A proline at the start of a helix sits in the middle of this site on olivetolic acid cyclase, an enzyme of cannabinoid biosynthesis in Cannabis sativa. Both chains of an antibody Fv close around it.

Target: MAVKHLIVLKFKDEITEAQKEEFFKTYVNLVNIIPAMKDVYWGKDVTQKNKEEGYTHIVEVTFESVETIQDYIIHPAHVGFGDVYRSFWEKLLIFDYTPRK

Starting antibody: VH: QVQLVESGGGVVRPGRSLRLSCAASGFTLGPYMMNWVRQAPGKGLEWVAYIAYYMGIIYYRDSVKGRFTISRDDSKNTLYLQMNSLRTEDTAVYYCARTNFYPDSSNLLIPLMLVWGLGTTVTVSS VL: DIVMTQSPLSLSVTPGEPASISCRSSQSVSGNKGVVLLDWYLQKPGHSPQLLIYLGSNRASGVPDRFSGSGSGTEYTLKISRVEAEDVGVYYCMQSLYLPLTFGQGTKLEIK

Predicted starting complex, target first:
Amino acid sequence: MAVKHLIVLKFKDEITEAQKEEFFKTYVNLVNIIPAMKDVYWGKDVTQKNKEEGYTHIVEVTFESVETIQDYIIHPAHVGFGDVYRSFWEKLLIFDYTPRK
Amino acid sequence: QVQLVESGGGVVRPGRSLRLSCAASGFTLGPYMMNWVRQAPGKGLEWVAYIAYYMGIIYYRDSVKGRFTISRDDSKNTLYLQMNSLRTEDTAVYYCARTNFYPDSSNLLIPLMLVWGLGTTVTVSS
Amino acid sequence: DIVMTQSPLSLSVTPGEPASISCRSSQSVSGNKGVVLLDWYLQKPGHSPQLLIYLGSNRASGVPDRFSGSGSGTEYTLKISRVEAEDVGVYYCMQSLYLPLTFGQGTKLEIK
């Protein structure tokens, strides 16, 4: 069953808009390298209803199953993305779910 | 100069243990992914394991899983491979290798093993 | 595991002549958008391996333009347009699309 992997994130205050664009372009391009990733979208919070929480951006990745998320987690390109860009974010919230109607 | 130097190889009998070290100079081990790659005498290259910097993610090839432990001590700028229950088929030159993530103009983050150590020889024989 | 099969395993070449080494993978090592996760390494005698070609066709820094890589899917080729004495060594293809990372058996290039 398809699984949605959501990453809600807050960047550190010193991270510029150009750096955020680099971050997301690089993350989106992981779909070209990591077979388990089927699709990627990202966006900025447009309503800011919970701005006191500090989160500003979201990434959504589609996987074919929970098992393929593990393949992504350990993939060298994903691990390397984390190692290179860990200094950009202050905090993350990660949620994995199977869509239901 | 960026350099990796392995040590700790030697001759041991099957079932024994060895600990390999890989000392980095000219750079700090964080934030790099580090690898061990081995080469049996007269044979090709075989990837053994990696260890990430962030979150401590580790992956082993099946033939060494449960027997080998990769670790890093970033305060000593050193990568380790603890090899237990050694077998004759573990006989090899062991290289450590640093993975660089090579960005190109299209923001494609490529993991490449660009920096290799000199190698240390492990011989397991009775 | 992805099996990488090189041919030939040994190659003897007269200086100035071309050389060609093939690498076949047990399944495609081209990613979702055709990104090729296939690298070539050269191990010169008495030395550790060095990266030669990455992403199927890109030369690593300092690699002469007589080296070229091509291929897609399961079939890949490394070509040397004019072999020089310094090209002696063992050439390995490696795939990085799937874990574990796997190398071909190697192709030993010698000067005739």
């Amino acid at each position: 069953m398809a699984v949605k992997h959501l990453i809600v994130l807050k960047f550190k205050d010193e991270i510029t808009e150009a750096q955020k664009e680099e971050f997301f372009k690089t993350y989106v391009n992981l779909v070209n390298i990591i077979p388990a990733m089927k699709d990627v979208y990202w966006g900025k919070d447009v309503t800011q209803k919970n701005k006191e929480e500090g989160y500003t951006h979201i990434v959504e990745v589609t996987f074919e199953s929970v098992e393929t998320i593990q393949d992504y987690i350990i993939h060298p390109a994903h691990v390397g993305f984390g190692d290179v860009y860990r200094s950009f974010w202050e905090k993350l919230l990660i949620f994995d779910y199977t869509p239901r109607k | 100069q960026v350099q990796l130097v392995e040590s700790g190889g030697g001759v041991v009998r099957p079932g024994r243990s060895l600990r390999l070290s890989c000392a980095a100079s000219g750079f700090t081990l964080g934030p790099y992914m580090m690898n061990w790659v081995r080469q049996a005498p007269g044979k090709g290259l075989e990837w053994v394991a990696y260890i990430a910097y962030y979150m401590g993610i580790i992956y082993y090839r099946d033939s060494v899983k449960g027997r080998f432990t990769i670790s890093r001590d970033d305060s000593k700028n050193t990568l380790y491979l603890q090899m237990n229950s050694l077998r004759t088929e573990d006989t090899a030159v062991y290289y450590c290798a640093r993975t660089n993530f090579y960005p190109d103009s299209s923001n494609l983050l490529i993991p490449l093993m660009l920096v290799w150590g000199l190698g240390t020889t492990v011989t397991v024989s009775s | 595991d992805i099996v990488m099969t090189q041919s030939p395993l040994s190659l003897s070449v007269t200086p100035g002549e071309p050389a060609s080494i093939s690498c076949r993978s047990s399944q495609s090592v081209s990613g979702n958008k055709g990104v090729v996760l296939l690298d070539w390494y050269l191990q010169k005698p008495g030395h550790s391996p060095q990266l030669l070609i990455y992403l199927g066709s890109n030369r690593a820094s300092g690699v002469p333009d007589r080296f070229s890589g091509s291929g897609s899917g399961t079939e890949y080729t490394l070509k040397i347009s004019r072999v020089e004495a310094e090209d002696v060594g063992v050439y390995y293809c490696m795939q990085s699309l799937y874990l574990p990372l796997t190398f071909g058996q190697g192709t030993k290039l010698e000067i005739k």

Antibody residues carry H: (heavy) or L: (light) and are numbered sequentially along each chain; target residues have no prefix. All structures and effects are computed rather than measured, with each effect drawn from a comparison of predicted interfaces.

## Step 1: H:Ser106

What does changing H:serine 106 to aspartate do in CDR-H3? Predicted affinity holds steady, and the starting design remains the current lead. Either residue hydrogen-bonds to Asn29 through its backbone, which may explain the tolerance.

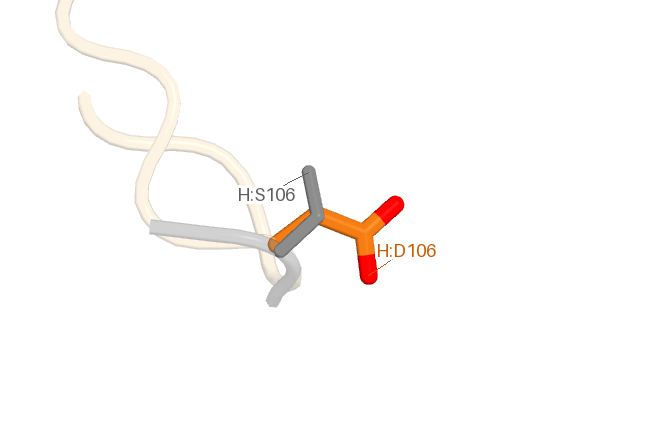
H:serine 106 to aspartate, old side chain gray and new orange, with no target residue (blue in other close-ups) near enough to draw. In every panel, a dashed line is a polar contact in that particular model; the description keeps to bonds found in a majority of the models.

## Step 2: H:Tyr53 and L:Asn32

How do H:tyrosine 53 to serine and L:asparagine 32 to arginine fare together? Predicted affinity increases slightly, and both are carried forward.

In CDR-H2, the serine trades a backbone hydrogen bond to Asp83 for a side-chain bond to Arg86. In CDR-L1, the asparagine bonds only to the backbone of Val31, whereas arginine also reaches those of Pro35 and Met37 and pairs main chains with Asn32. Its guanidinium group suits exposed carbonyls, though it lies near the similarly charged Lys38. Either mutation could supply the gain.

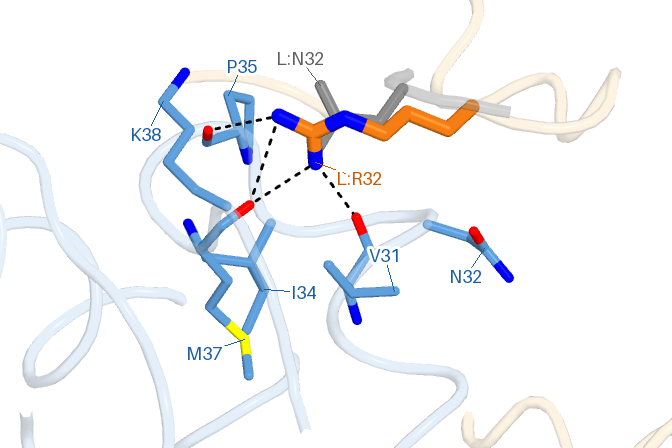
L:asparagine 32 to arginine beside Val31, Asn32, Pro35, Met37 and Lys38.

## Step 3: H:Tyr50 and H:Leu109

What comes of adding bulk with H:tyrosine 50 to tryptophan and H:leucine 109 to tyrosine? Modelled binding is about the same, so neither is kept. Tryptophan rests against Ile74 and Val79 but gives up a hydrogen bond to the Ile74 backbone. The new tyrosine adds Phe81 contact and a bond to the Gly80 backbone, while H:Ser106 loses its bond to Asn29. Gains and losses may cancel.

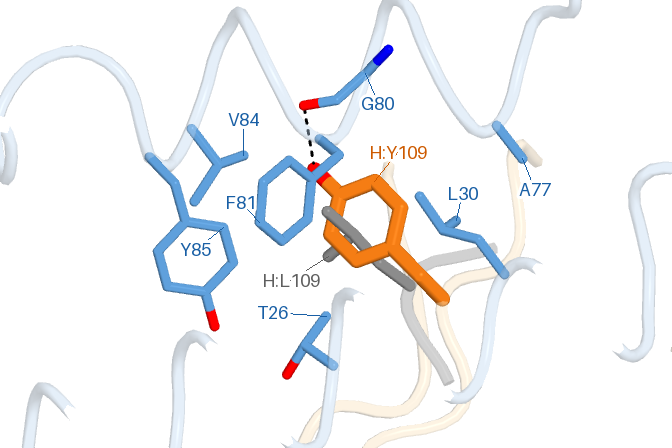
H:leucine 109 to tyrosine among Thr26, Gly80, Phe81 and Val84.

## Step 4: H:Leu108, H:Pro111 and L:Leu97

What if the CDR3 loops turn more polar, through H:leucine 108 to histidine, H:proline 111 to aspartate and L:leucine 97 to serine? Predicted affinity hardly moves, and the current lead stays. These positions lose packing against Ile33, Pro76, Ala77 and Pro35. A new histidine hydrogen bond to Asn32 may compensate, and serine preserves the backbone bond to His75.

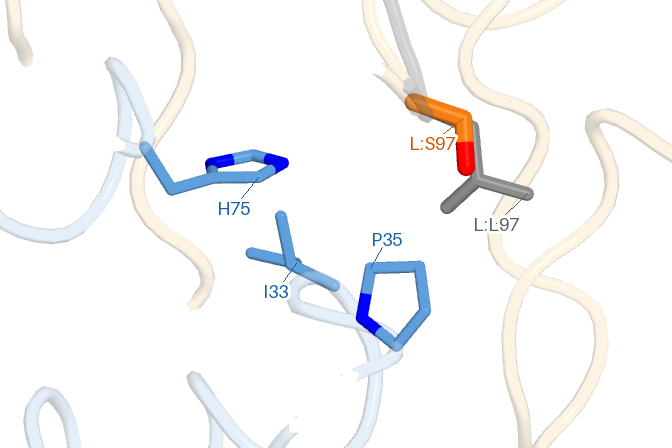
L:leucine 97 to serine near Ile33, Pro35 and His75.

## Step 5: H:Met33 and H:Ala52

How does the site take H:methionine 33 to tryptophan with H:alanine 52 to tyrosine? The pair is predicted to diminish binding greatly and is dropped. Both positions still touch Val79, with tryptophan adding His75 and tyrosine bonding to Asp83. However, H:Tyr54 loses its hold on Gly82 and Asp83, suggesting that one or both rings crowd it aside.

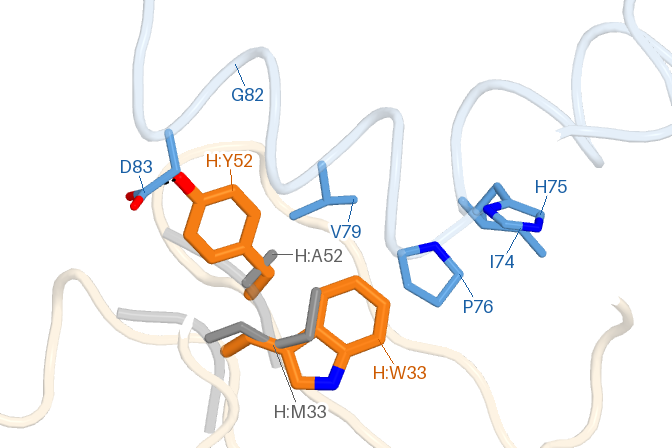
H:methionine 33 to tryptophan and H:alanine 52 to tyrosine near His75, Pro76, Val79 and Asp83.

## Step 6: L:Arg32 and L:Leu97

What follows from reverting L:arginine 32 to asparagine while changing L:leucine 97 to tyrosine? Predicted affinity decreases, and neither is retained. Tyrosine keeps the leucine's contacts and adds Ile33, but asparagine only brushes Val31 and Asn32. Losing the arginine's reach seems the likelier cause.

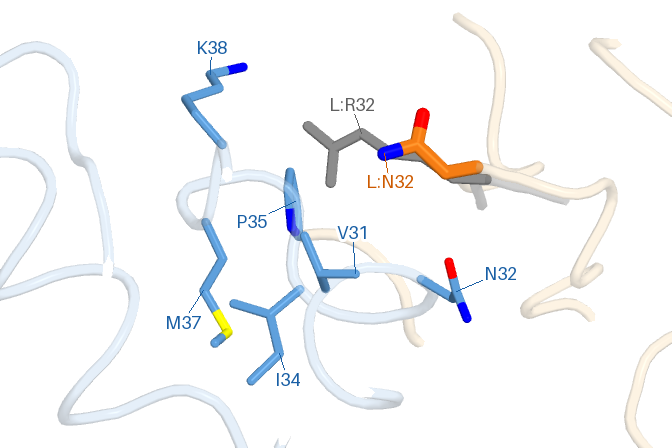
L:arginine 32 to asparagine beside Val31, Asn32, Pro35 and Met37.

## Step 7: L:Lys33

What does L:lysine 33 to asparagine do alone? It is predicted to diminish binding slightly and is set aside. Both residues lie against Asn32, and asparagine adds a hydrogen bond there. That may be outweighed by packing lost between L:Arg32 and Asn32 and between H:Pro111 and Pro76.

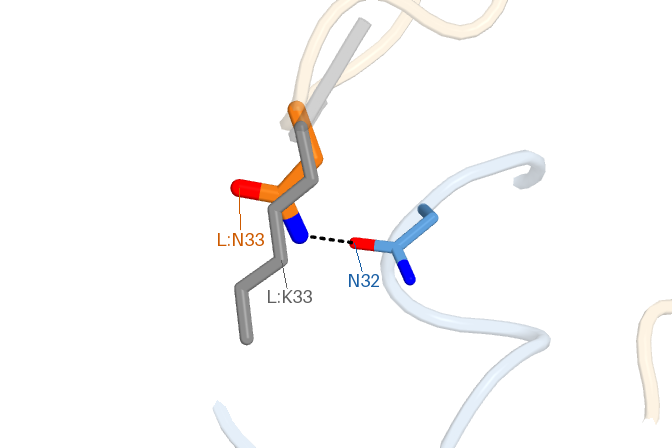
L:lysine 33 to asparagine next to Asn32.

## Step 8: H:Tyr54 and L:Leu99

Where do H:tyrosine 54 to histidine and L:leucine 99 to serine leave the design? Computed affinity stays level, and the current lead stands. Histidine gives up Trp89 but hydrogen-bonds to Asp83 and the Gly82 backbone. Those bonds may offset the smaller serine's fading contact with Ile74 and Pro76.

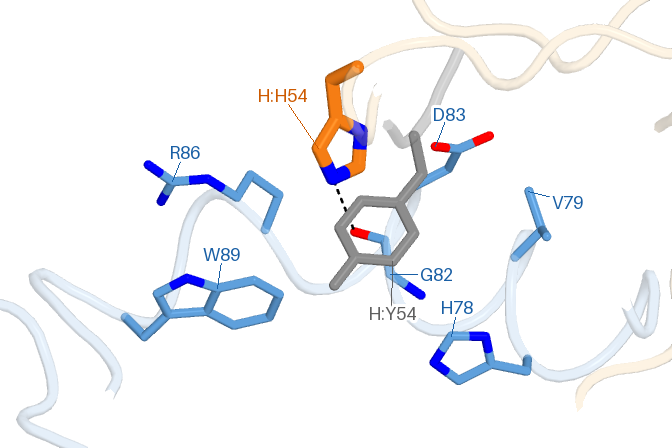
H:tyrosine 54 to histidine among Gly82, Asp83, Arg86 and Trp89.

## Step 9: L:Ser30 and L:Lys33

What happens when L:serine 30 to threonine accompanies L:lysine 33 to asparagine? Predicted binding is essentially unchanged, so neither is adopted. Threonine, like serine, makes no lasting contact with the target, and asparagine leans on Asn32 as lysine does.

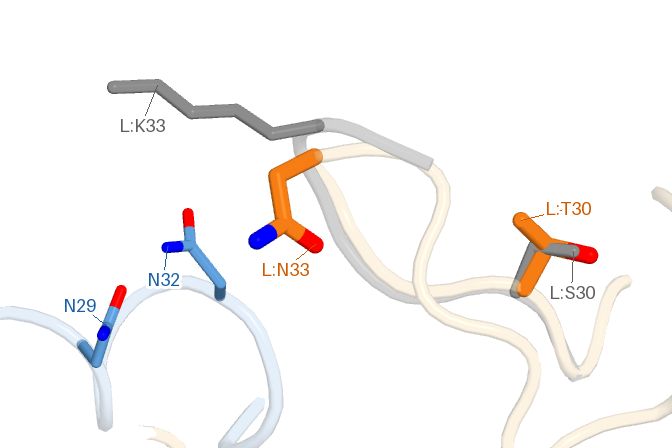
L:serine 30 to threonine and L:lysine 33 to asparagine, with Asn29 and Asn32.

## Step 10: H:Met55, L:Arg32 and L:Val35

What about H:methionine 55 to tyrosine, L:arginine 32 to phenylalanine and L:valine 35 to serine? Predicted affinity decreases sharply, and the set is discarded. The antibody cannot be placed reliably on the target, so there are no new contacts to interpret. The arginine's removal is a reasonable suspect, since the methionine and valine hardly engage the target.

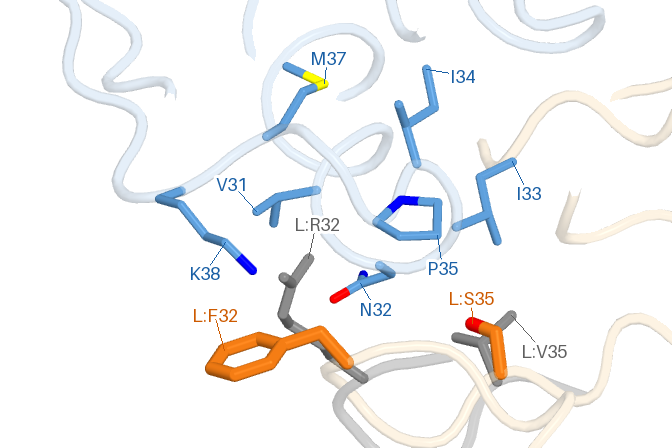
L:arginine 32 to phenylalanine and L:valine 35 to serine, with Val31, Asn32, Ile33 and Pro35.

## Step 11: H:Ser106, L:Arg32 and L:Val35

How do H:serine 106 to aspartate, L:arginine 32 to lysine and L:valine 35 to isoleucine compare with the current lead? They roughly match its predicted affinity and do not replace it. Aspartate keeps the backbone bond to Asn29, and isoleucine gains packing against Ile33. Lysine loses the arginine's side-chain bonds but retains the main-chain pairing with Asn32. A long, positive residue may suffice here, or the isoleucine may make up the difference.

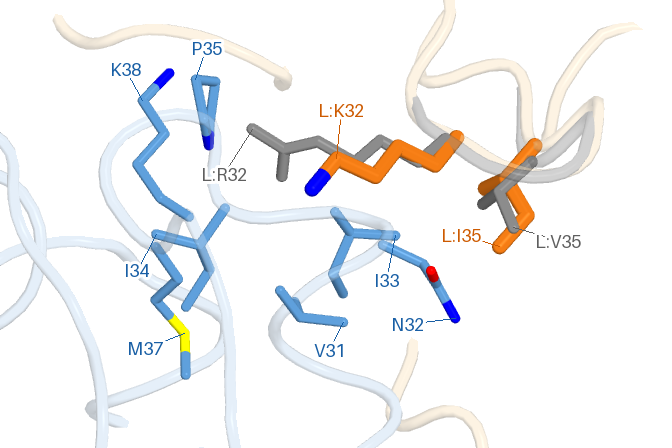
L:arginine 32 to lysine and L:valine 35 to isoleucine near Asn32, Ile33 and Pro35.

## Step 12: H:Asn107 and L:Ser96

What is the effect of H:asparagine 107 to leucine with L:serine 96 to leucine? They are predicted to diminish binding and are left behind. H:Leu107 keeps Lys25 and Asn29 but exchanges Thr26 for Glu22, while L:Leu96, like the serine, only grazes His75. A hydrophobic side chain may sit poorly against charged Glu22 and Lys25, though packing is also lost elsewhere.

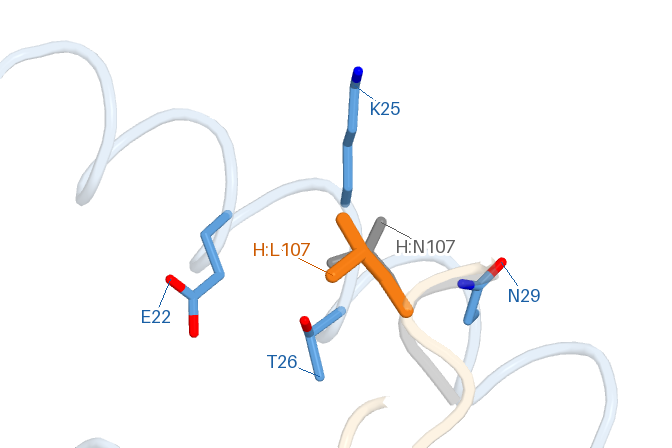
H:asparagine 107 to leucine beside Glu22, Lys25, Thr26 and Asn29.

## Step 13: H:Pro103, L:Lys33 and L:Ser96

What about H:proline 103 to valine, L:lysine 33 to asparagine and L:serine 96 to asparagine? Predicted affinity increases greatly, and all three enter the current lead.

Where proline has no stable contact, valine settles against Thr26 and Tyr85, and H:Leu109 shifts from Val84 to Ala77 and Gly80. Removing proline's ring may let CDR-H3 fit the helices better. Contacts at the two light-chain positions are unchanged, and L:Asn33 brings no gain in steps 7 and 9. Valine is thus a plausible contributor, but it is never tested alone.

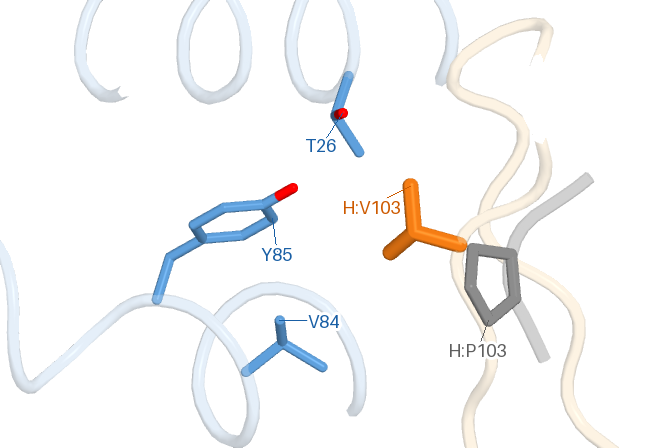
H:proline 103 to valine near Thr26, Val84 and Tyr85.

## Step 14: H:Ser106, L:Gly31 and L:Arg32

How does the design respond to H:serine 106 to asparagine, L:glycine 31 to isoleucine and L:arginine 32 to valine? Predicted affinity decreases steeply, so none is kept. Isoleucine gains packing against Asn32 and Ile33, but H:Asn106 loses the bond to Asn29. Short, nonpolar valine replaces none of the arginine's bonds to the target backbone, probably a major cost.

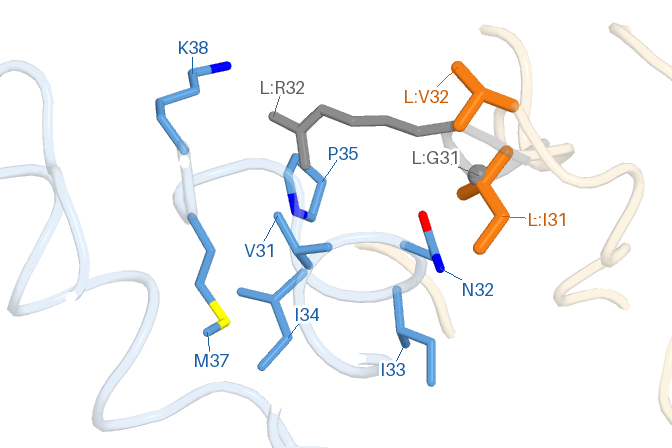
L:arginine 32 to valine and L:glycine 31 to isoleucine near Val31, Asn32, Ile33 and Met37.

## Step 15: H:Met33 and H:Asn107

What results from H:methionine 33 to leucine with H:asparagine 107 to leucine? The combination is predicted to diminish binding, leaving the current lead in place. In CDR-H1, leucine keeps Val79 but loses Pro76. H:Leu107 again meets Glu22 and forfeits Thr26, this time including a hydrogen bond. The echo of step 12 suggests a preference for asparagine, though neither step isolates it.

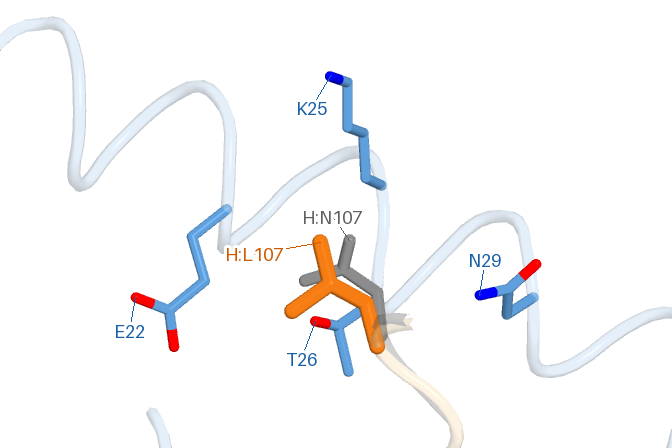
H:asparagine 107 to leucine with Glu22, Lys25, Thr26 and Asn29.

## Step 16: H:Ser53

What does H:serine 53 to asparagine do alone? It is predicted to boost binding slightly and is kept. Hydrogen bonding moves from Arg86 to Asp83, whose carboxylate may be a somewhat better partner for the longer amide.

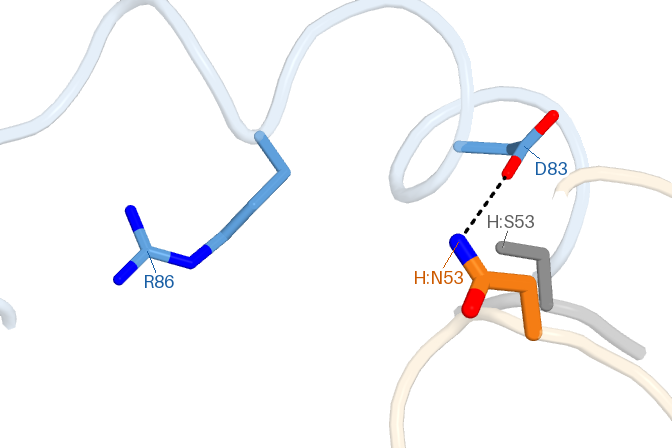
H:serine 53 to asparagine beside Asp83 and Arg86.

## The resulting interface

The best design overall is: VH: QVQLVESGGGVVRPGRSLRLSCAASGFTLGPYMMNWVRQAPGKGLEWVAYIANYMGIIYYRDSVKGRFTISRDDSKNTLYLQMNSLRTEDTAVYYCARTNFYVDSSNLLIPLMLVWGLGTTVTVSS VL: DIVMTQSPLSLSVTPGEPASISCRSSQSVSGRNGVVLLDWYLQKPGHSPQLLIYLGSNRASGVPDRFSGSGSGTEYTLKISRVEAEDVGVYYCMQNLYLPLTFGQGTKLEIK

It differs from the start at H:Asn53, H:Val103, L:Arg32, L:Asn33 and L:Asn96. Its predicted affinity is far higher, and its interface is modelled with confidence.

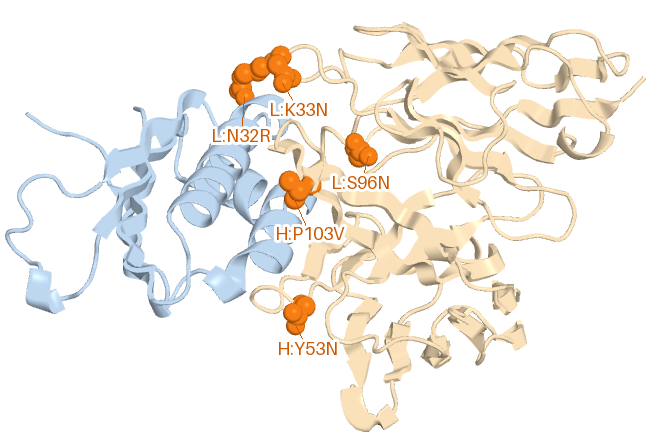
The whole final complex, target pale blue and antibody pale orange, with side chains that differ from the start as orange spheres.

The predictions favor a hydrophobic center with polar edges. H:Met33, H:Ile57, H:Phe101 and L:Leu99 cover Ile74, Pro76 and Val79, while H:Tyr54 lies along the helix toward Trp89. The best designs also place a compact hydrophobic residue, H:Val103, against Thr26 and Tyr85. At the edges, they favor long, positive L:Arg32 facing the backbone from Val31 to Met37, with lysine tolerated in one combination. Amides suit H:Asn53 beside Asp83 and, less certainly, H:Asn107 beside Lys25 and Thr26.

The predictions disfavor variants with an uncharged replacement for L:Arg32, leucine in place of H:Asn107, or large rings replacing H:Met33 and H:Ala52 together. These warnings come from combined mutations, but they suggest that a new contact is worth little here if it displaces an established one.